# Fitting a nanobody to the ATP synthase epsilon chain

How does a binder cover a greasy surface that has polar and charged groups scattered across it? This site on the ATP synthase epsilon chain mixes methionine, phenylalanine and leucine on beta strands with threonines, acidic residues and an arginine on a nearby helix. Burying nonpolar side chains is generally favorable, but polar groups that lose their water need new partners.

The target sequence: MAESFNFELVSPERLLVSEKVTEVVIPATEGEMTVMANHAPTMTTIKPGVVAVKTAAGKTERYAVFGGFADILPSGCTLLAESAVHVDELDPTVLENRIEAARAELEGAGDEKKTRLEQFIAELTKLGEIVIPA

The starting nanobody: QWQLVESGGGLVQAGGSLRLSCTASGFKSGFDYMGWYRQTAGNEREWVAWINPTGATMYADSVKGRFTISRDNAKNTVYLQMNSLKPEDTAVYYCAAIVYDLETGEYDFYWGQGTPVTVSS

Predicted complex (target, then binder):
């Protein structure tokens, strides 16, 4: 028996998801994090990866996210994503273009930004391996 | 050492406007995200608006079309223009920021002390 809570996935372009869910698994920067109802208030950044959502109806939905942060409360979880798309709708060329853009930015980066960009590129590459069919 | 300082709160009539600002100082690097939350006594905080480093904005449905967030990266300042205010907007408004810590390689979350806004009917 799983209690439901509100889940929102918001990007600058649109509200992508707003529904009652029983579980959300997020790719938090410090590691994968499972959110359920009555989770203590917290905020965390997210890295490129997959958000898995179990709806109150028992369906699992998977979204590719490209960074952002999560605002988690006992009653609800809001993911404020830089960009997000359902994994079934992910265009491999979009992912390739994001990697290329990050590599181009890397060329002019100072040491601190270079490390962040290298990690970002690594996470995008891993995301492609997970969601793009073999 | 670090500070997030809000200003611009106060008492205003319904239908009126206020402009909040929040200036950050004492941080070693720039902000990845800045935004606003609000809270009434006995209730969970409510996110209001966020702005990312490139200027893209996100709004809660309850304020969309009435509130505008903006930032001045050179001054590490975020603004919230609140128009067409309603009694339901009465709350303490908190500035929030997410900062990358160069020494730890981790993101840290910061909150201001809050600025009260009262909207009378």
């Amino acid at each position: 028996m799983a209690e439901s809570f509100n889940f929102e996935l918001v990007s600058p372009e649109r509200l992508l998801v707003s529904e009652k869910v029983t579980e959300v698994v997020i790719p938090a920067t410090e590691g994968e994090m499972t959110v359920m109802a009555n989770h203590a208030p917290t905020m965390t950044t997210i890295k490129p990866g997959v958000v898995a959502v179990k709806t109150a109806a028992g369906k699992t939905e998977r979204y590719a996210v490209f960074g952002g942060f999560a605002d988690i409360l006992p009653s609800g979880c809001t993911l404020l994503a830089e960009s997000a798309v359902h994994v079934d709708e992910l265009d491999p060329t979009v992912l390739e273009n994001r990697i290329e853009a990050a590599r181009a930015e890397l060329e002019g980066a100072g040491d601190e930004k270079k490390t962040r960009l290298e990690q970002f590129i690594a996470e995008l590459t891993k995301l492609g391996e997970i969601v793009i069919p073999a | 050492q670090w500070q997030l300082v809000e200003s611009g709160g106060g008492l205003v009539q319904a239908g009126g406007s206020l402009r909040l600002s929040c200036t950050a100082s004492g941080f070693k690097s720039g902000f990845d995200y800045m935004g606003w939350y609000r809270q009434t006594a006995g209730n969970e905080r409510e996110w209001v608006a966020w702005i990312n480093p490139t200027g893209a904005t996100m709004y809660a449905d309850s304020v969309k079309g009435r509130f505008t967030i903006s930032r001045d990266n050179a001054k590490n300042t975020v603004y919230l223009q609140m128009n067409s205010l309603k009694p339901e907007d009465t709350a303490v408004y908190y500035c929030a920021a997410i900062v990358y810590d160069l020494e730890t390689g981790e993101y840290d979350f910061y909150w201001g002390q809050g600025t009260p806004v009262t909207v009378s009917s």

All structures and effects described here came from a structure prediction model, so real binding may differ. Each mutant was made from the running best and compared with it. Swaps are always in the nanobody, and numbering runs sequentially along each chain, not by an antibody scheme.

## 1. p.Phe109Leu

The p.Phe109Leu mutant ranked far worse than the start and was dropped. In the binder's CDR3 loop, Phe109 had rested against the target's Met43, Thr44 and Thr45. With leucine, the nanobody could not be placed reliably, which suggested that the broad ring helped seat the loop.

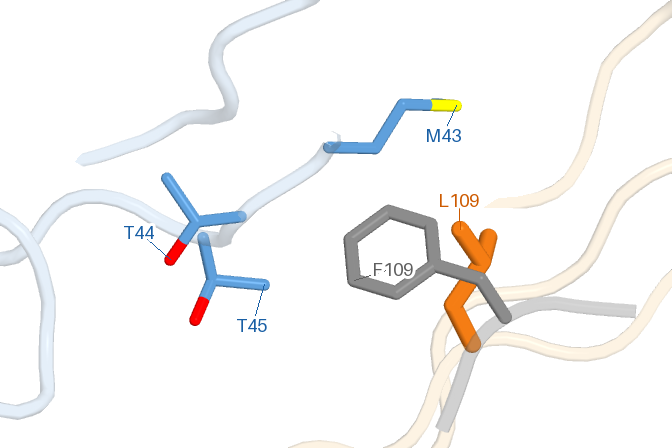
The p.Phe109Leu swap beside target Met43, Thr44 and Thr45, with the old side chain gray, the new one orange and target residues blue. These views use one predicted model apiece and draw its polar contacts as dashes; the text goes by what most predictions agree on, which may be fewer bonds.

## 2. p.Asn52Met + p.Tyr107His

Together, p.Asn52Met + p.Tyr107His came out ahead in the prediction and became the running best. In CDR2, position 52 traded a hydrogen bond to target Glu82 for packing against that residue. In CDR3, histidine kept tyrosine's contact with target Thr45 but lost its hydrogen bond to Arg116. This mutant alone could not show which swap helped.

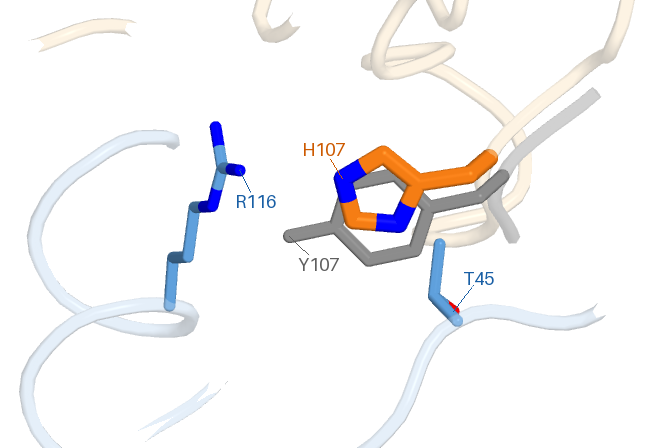
The p.Tyr107His swap with target Thr45 and Arg116.

## 3. p.His107Tyr

Restoring tyrosine with p.His107Tyr made predicted binding stronger, and the swap was kept. Both rings lay against target Thr45 in this comparison, so the contacts did not explain the gain. The running best now differed from the start only by Met52, which identified that swap as the useful half of the previous pair.

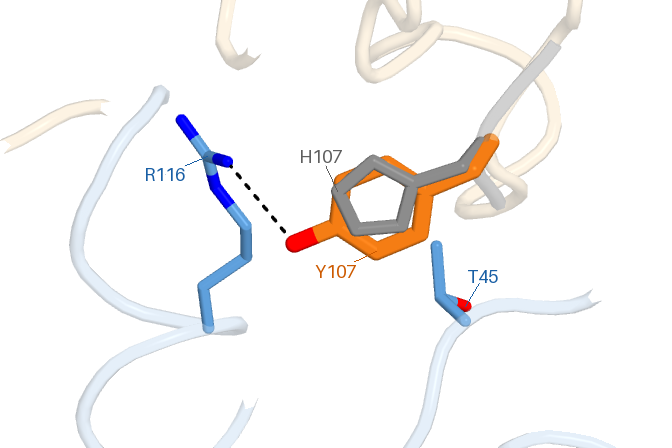
The p.His107Tyr swap near target Thr45 and Arg116.

## 4. p.Tyr100Glu

With p.Tyr100Glu, the design ranked worse, so tyrosine stayed. This CDR3 ring had leaned on target Arg116, in the helix. Glutamate kept that contact and added a salt bridge, yet still fell behind. An exposed ion pair competes with water, and it may have been worth less than an aromatic face against arginine.

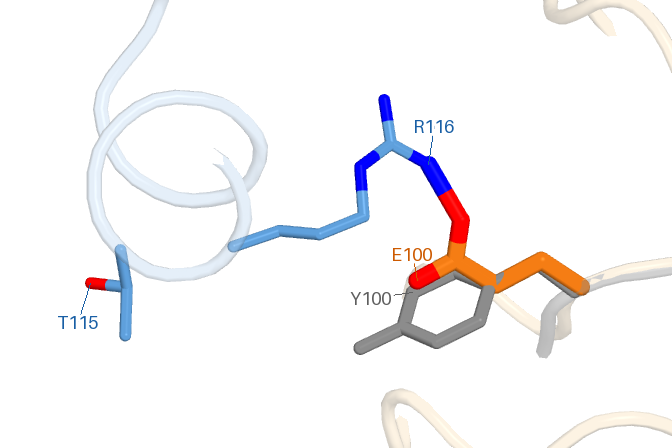
The p.Tyr100Glu swap with target Thr115 and Arg116.

## 5. p.Met58Trp

Predicted binding was stronger with p.Met58Trp, which joined Met52 in the running best. Methionine at this CDR2 position had touched target Val10, Ser11, Pro12 and Leu80. Tryptophan kept those contacts, reached Ala81 and Glu82, and made hydrogen bonds to the backbone of Val10 and Ala81. The binder's Trp50 also picked up contact with target Leu80. The indole probably suited this patch by offering both a wide nonpolar surface and a hydrogen bond donor.

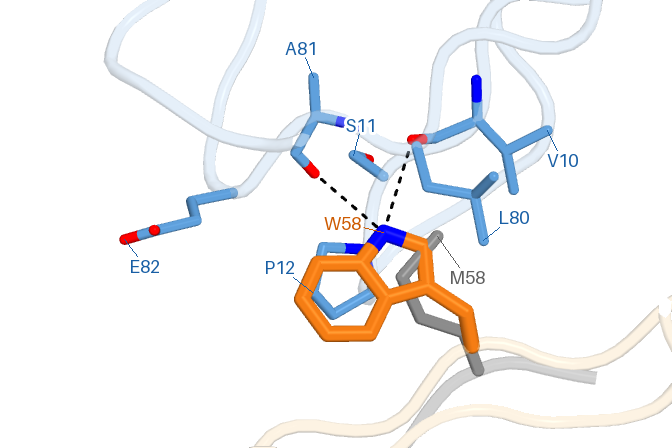
The p.Met58Trp swap among target Val10, Ser11, Pro12, Leu80, Ala81 and Glu82.

## 6. p.Tyr107Val

The p.Tyr107Val mutant came out far behind in the prediction and was set aside. In the running best, Tyr107 lay against target Thr29 and Thr45 and formed a hydrogen bond with Arg116. Valine retained only Thr45, apparently too short to span these residues and lacking a polar tip for the arginine.

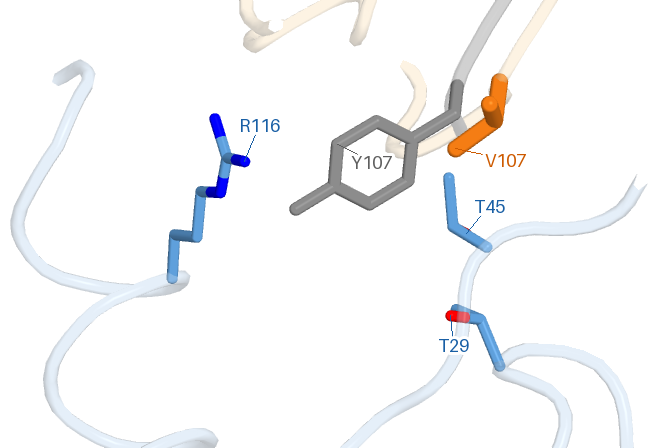
The p.Tyr107Val swap with target Thr29, Thr45 and Arg116.

## 7. p.Tyr107Arg

Arginine at the same position, p.Tyr107Arg, ranked far worse and was not kept. The model found no dependable arrangement for the complex, leaving no new contacts to interpret. One plausible cause was repulsion, since a positive charge replaced the ring that had reached target Arg116.

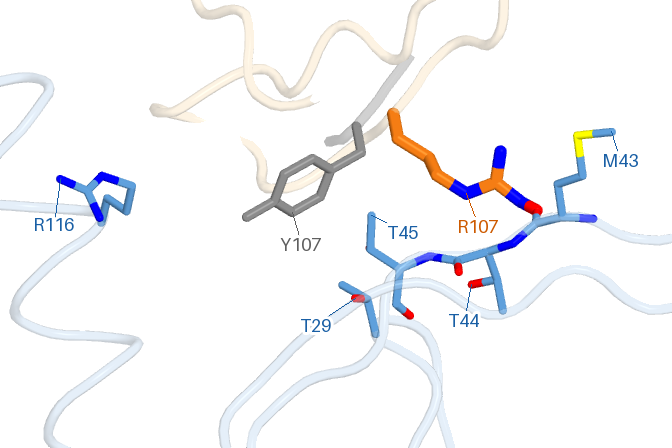
The p.Tyr107Arg swap with target Thr29, Met43, Thr44, Thr45 and Arg116.

## 8. p.Ala56Gly + p.Ile98Val

Predicted binding was weaker for p.Ala56Gly + p.Ile98Val, and neither swap was carried forward. In CDR2, glycine gave up alanine's contact with target Pro12. In CDR3, valine lost isoleucine's contact with target Phe69 and only grazed Thr45. Each swap trimmed away nonpolar surface, and either or both could have caused the decline.

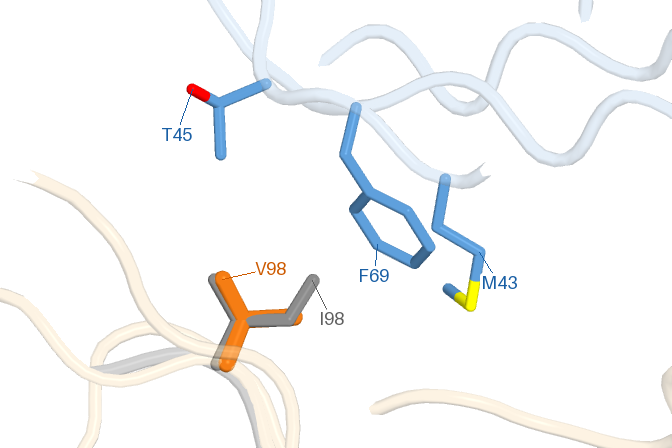
The p.Ile98Val swap near target Met43, Thr45 and Phe69.

## 9. p.Met52Arg + p.Trp58Ile

The pair p.Met52Arg + p.Trp58Ile ranked far worse and was discarded. Met52 had rested on target Glu82, while Trp58 had covered the patch around target Pro12 and Leu80. The mutant had no reliable modelled placement. Losing the indole may have been costly, but its effect could not be separated from that of the new arginine.

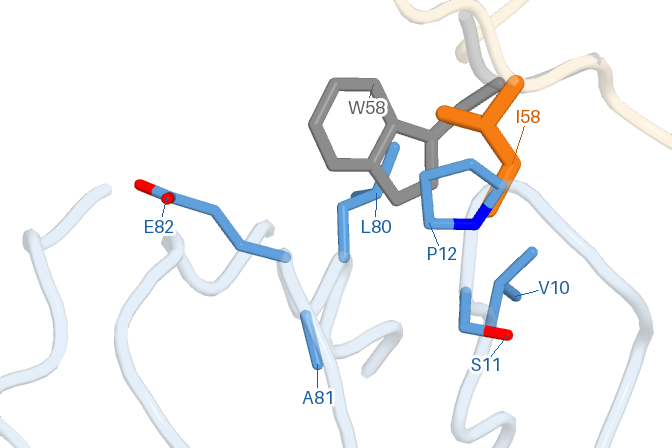
The p.Trp58Ile swap, with the mutant laid onto the earlier design's pose, beside target Val10, Ser11, Pro12, Leu80, Ala81 and Glu82.

## 10. p.Tyr107Glu

With p.Tyr107Glu, predicted binding was much weaker, and tyrosine remained. Glutamate made a salt bridge to target Arg116 and both touched and hydrogen-bonded to Thr45, but it missed Thr29. Elsewhere, some new packing appeared, while the binder's Tyr33 and Glu44 lost hydrogen bonds to the backbone of target Gly68 and Ser75, respectively. A matching charge apparently could not replace the ring's fit.

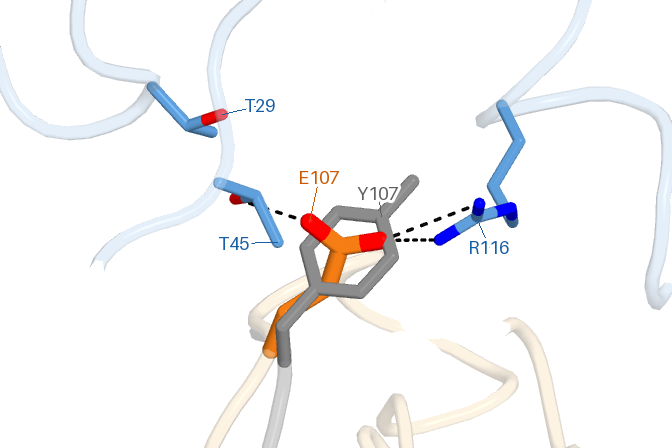
The p.Tyr107Glu swap beside target Thr29, Thr45 and Arg116.

## 11. p.Tyr33His

The CDR1 swap p.Tyr33His fell far behind in the prediction and was dropped. Tyr33 had nestled against target Gly68, Phe69 and Glu82, with hydrogen bonds to Glu82 and the Gly68 backbone. Histidine kept only the Phe69 contact. Its smaller ring probably could not carry a polar group far enough to reach the other partners.

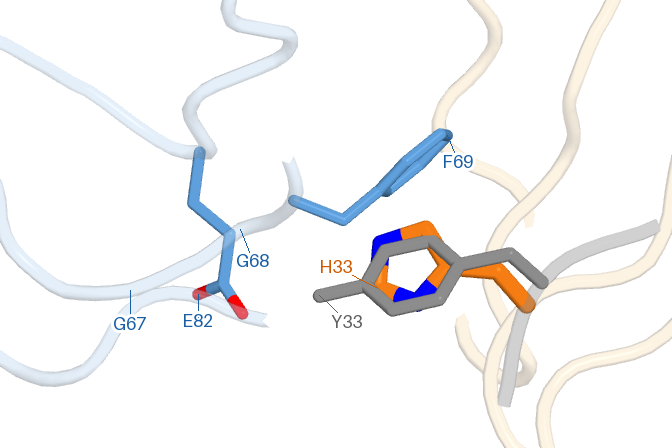
The p.Tyr33His swap with target Gly67, Gly68, Phe69 and Glu82.

## 12. p.Glu106Lys

Reversing a charge with p.Glu106Lys left the ranking about the same, and the running best did not change. Glu106 in CDR3 had sat near target Glu30, another negative charge. Lysine removed that pairing and touched Glu30, though without a salt bridge. Water may have screened the original repulsion, leaving little to gain.

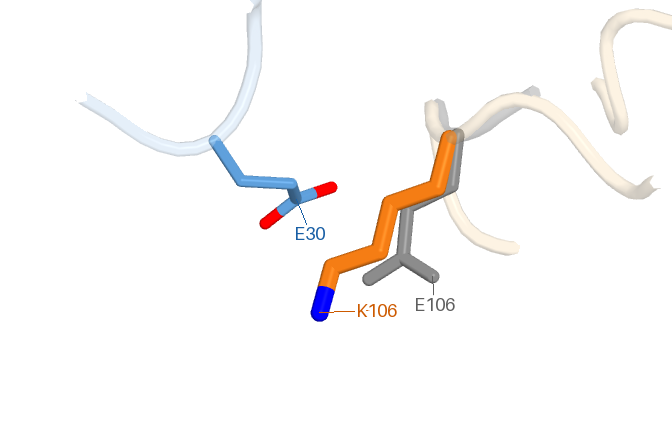
The p.Glu106Lys swap next to target Glu30.

## 13. p.Asp32Glu + p.Ile98Leu

Combining p.Asp32Glu + p.Ile98Leu made predicted binding much weaker, so neither was kept. In CDR1, the longer acid lost aspartate's salt bridge to target Arg116. Leu98 still touched target Phe69 and added Thr45, but the binder's Tyr33 lost its bond to the target's Gly68 backbone, and binder Phe109 left target Thr44. Small changes of shape seemed to disturb the neighbors, although neither swap could be blamed alone.

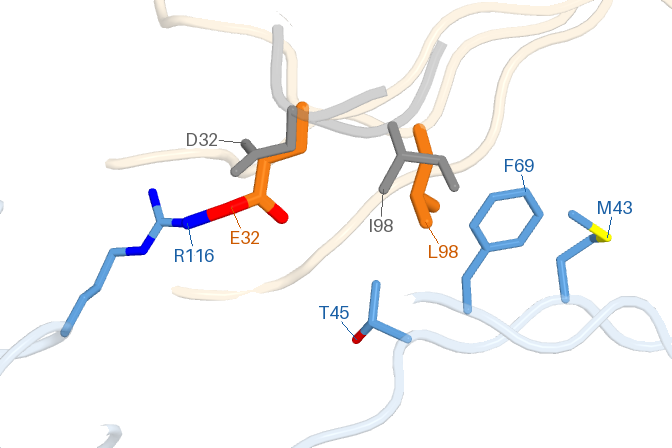
The p.Asp32Glu + p.Ile98Leu swaps with target Met43, Thr45, Phe69 and Arg116.

## 14. p.Asp32Gln

The p.Asp32Gln mutant ranked worse and was set aside. Neutral glutamine exchanged the salt bridge to target Arg116 for a hydrogen bond to target Glu82, and the binder's Trp58 gained contact with target Phe69. Those additions apparently did not repay the lost charge pair.

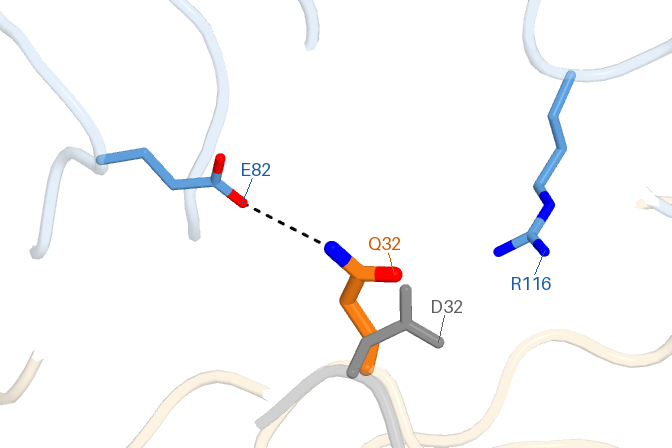
The p.Asp32Gln swap with target Glu82 and Arg116.

## 15. p.Asp32Ser

Serine at that position, p.Asp32Ser, came out behind in the prediction, so aspartate stayed. The small hydroxyl side chain found no lasting partner on the target. Every replacement tried at position 32 had lost the salt bridge to target Arg116, suggesting that both aspartate's charge and its length mattered.

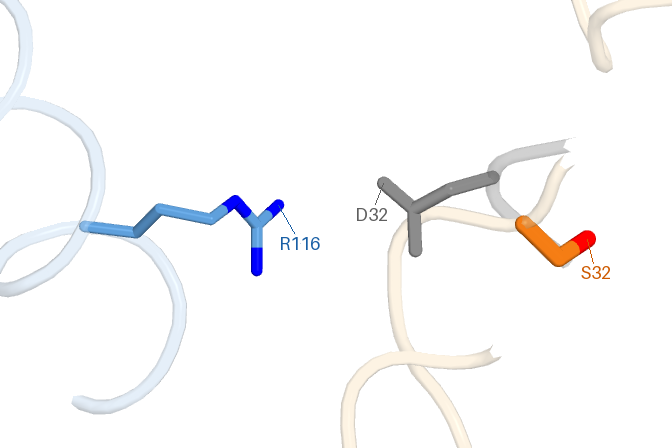
The p.Asp32Ser swap near target Arg116.

## 16. p.Tyr33Phe

Predicted binding was weaker with p.Tyr33Phe, and the swap was not kept. Phenylalanine still lay against target Gly68 and Phe69, but lost the hydrogen bonds and the contact with Glu82. This pointed to a role for the hydroxyl, while histidine's larger drop suggested that the six-membered ring contributed too.

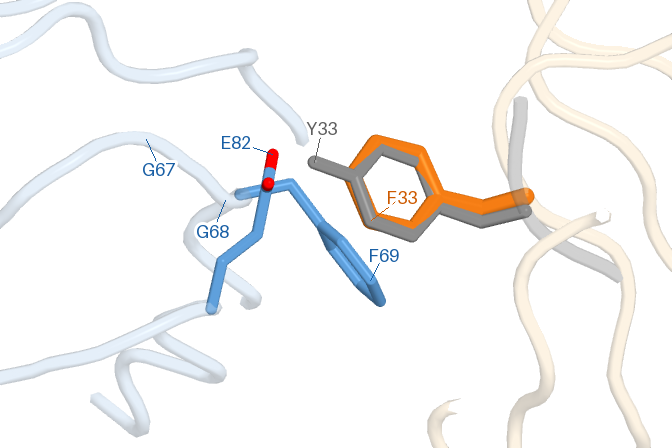
The p.Tyr33Phe swap beside target Gly67, Gly68, Phe69 and Glu82.

## 17. p.Tyr107Leu

The p.Tyr107Leu mutant ranked far worse and was dropped. Leucine touched target Thr45 but reached neither Thr29 nor Arg116, and the binder's Tyr33 lost its hydrogen bond to the target's Gly68 backbone. Nonpolar bulk alone seemed a poor substitute for a long, flat ring with a polar tip.

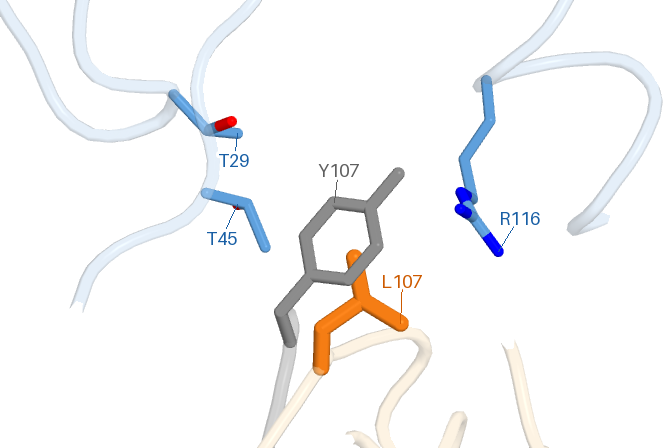
The p.Tyr107Leu swap with target Thr29, Thr45 and Arg116.

## The overall best

The best design was mutant 5, which differed from the start by p.Asn52Met + p.Met58Trp. It ranked far better than the starting nanobody, and its interface was predicted with confidence.

Its sequence: QWQLVESGGGLVQAGGSLRLSCTASGFKSGFDYMGWYRQTAGNEREWVAWIMPTGATWYADSVKGRFTISRDNAKNTVYLQMNSLKPEDTAVYYCAAIVYDLETGEYDFYWGQGTPVTVSS

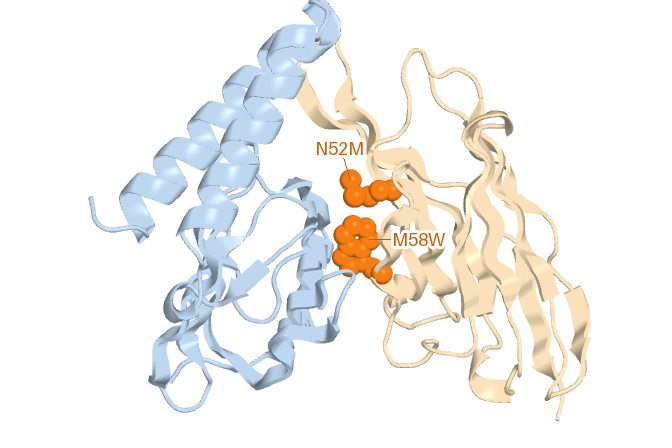
The whole final complex, with the target pale blue, the binder pale orange and the side chains from p.Asn52Met + p.Met58Trp as orange spheres.

## What this target wants from a binder

The predictions favored large aromatic side chains, especially those that combined packing with a hydrogen bond. On the binder, that meant Trp58 over the target's Val10 to Pro12 and Leu80 to Glu82, Tyr33 against target Gly68, Phe69 and Glu82, and Tyr107 spanning target Thr29, Thr45 and Arg116. They also preferred the binder's Phe109 beside target Met43 and its Tyr100 against target Arg116.

Around those rings, the predictions favored methionine over asparagine at binder position 52, and the short acid Asp32 as a partner for target Arg116. The binder's Ala56 and Ile98 supplied nonpolar contacts that seemed worth keeping, though they were changed only in pairs. Its Glu44, Arg45, Trp47, Trp50 and Trp111 also lined the modelled interface but were never varied.

The changes to avoid, by these predictions, were shrinking or removing the tested rings, stripping the hydroxyl from binder Tyr33 and neutralizing binder Asp32. Charge matching alone was a poor guide: glutamate at binder position 100 or 107 gained a salt bridge and still ranked behind tyrosine, and lysine at 106 made no clear difference. The modelled site favored side chains that covered its surface while placing a polar group within reach of a partner.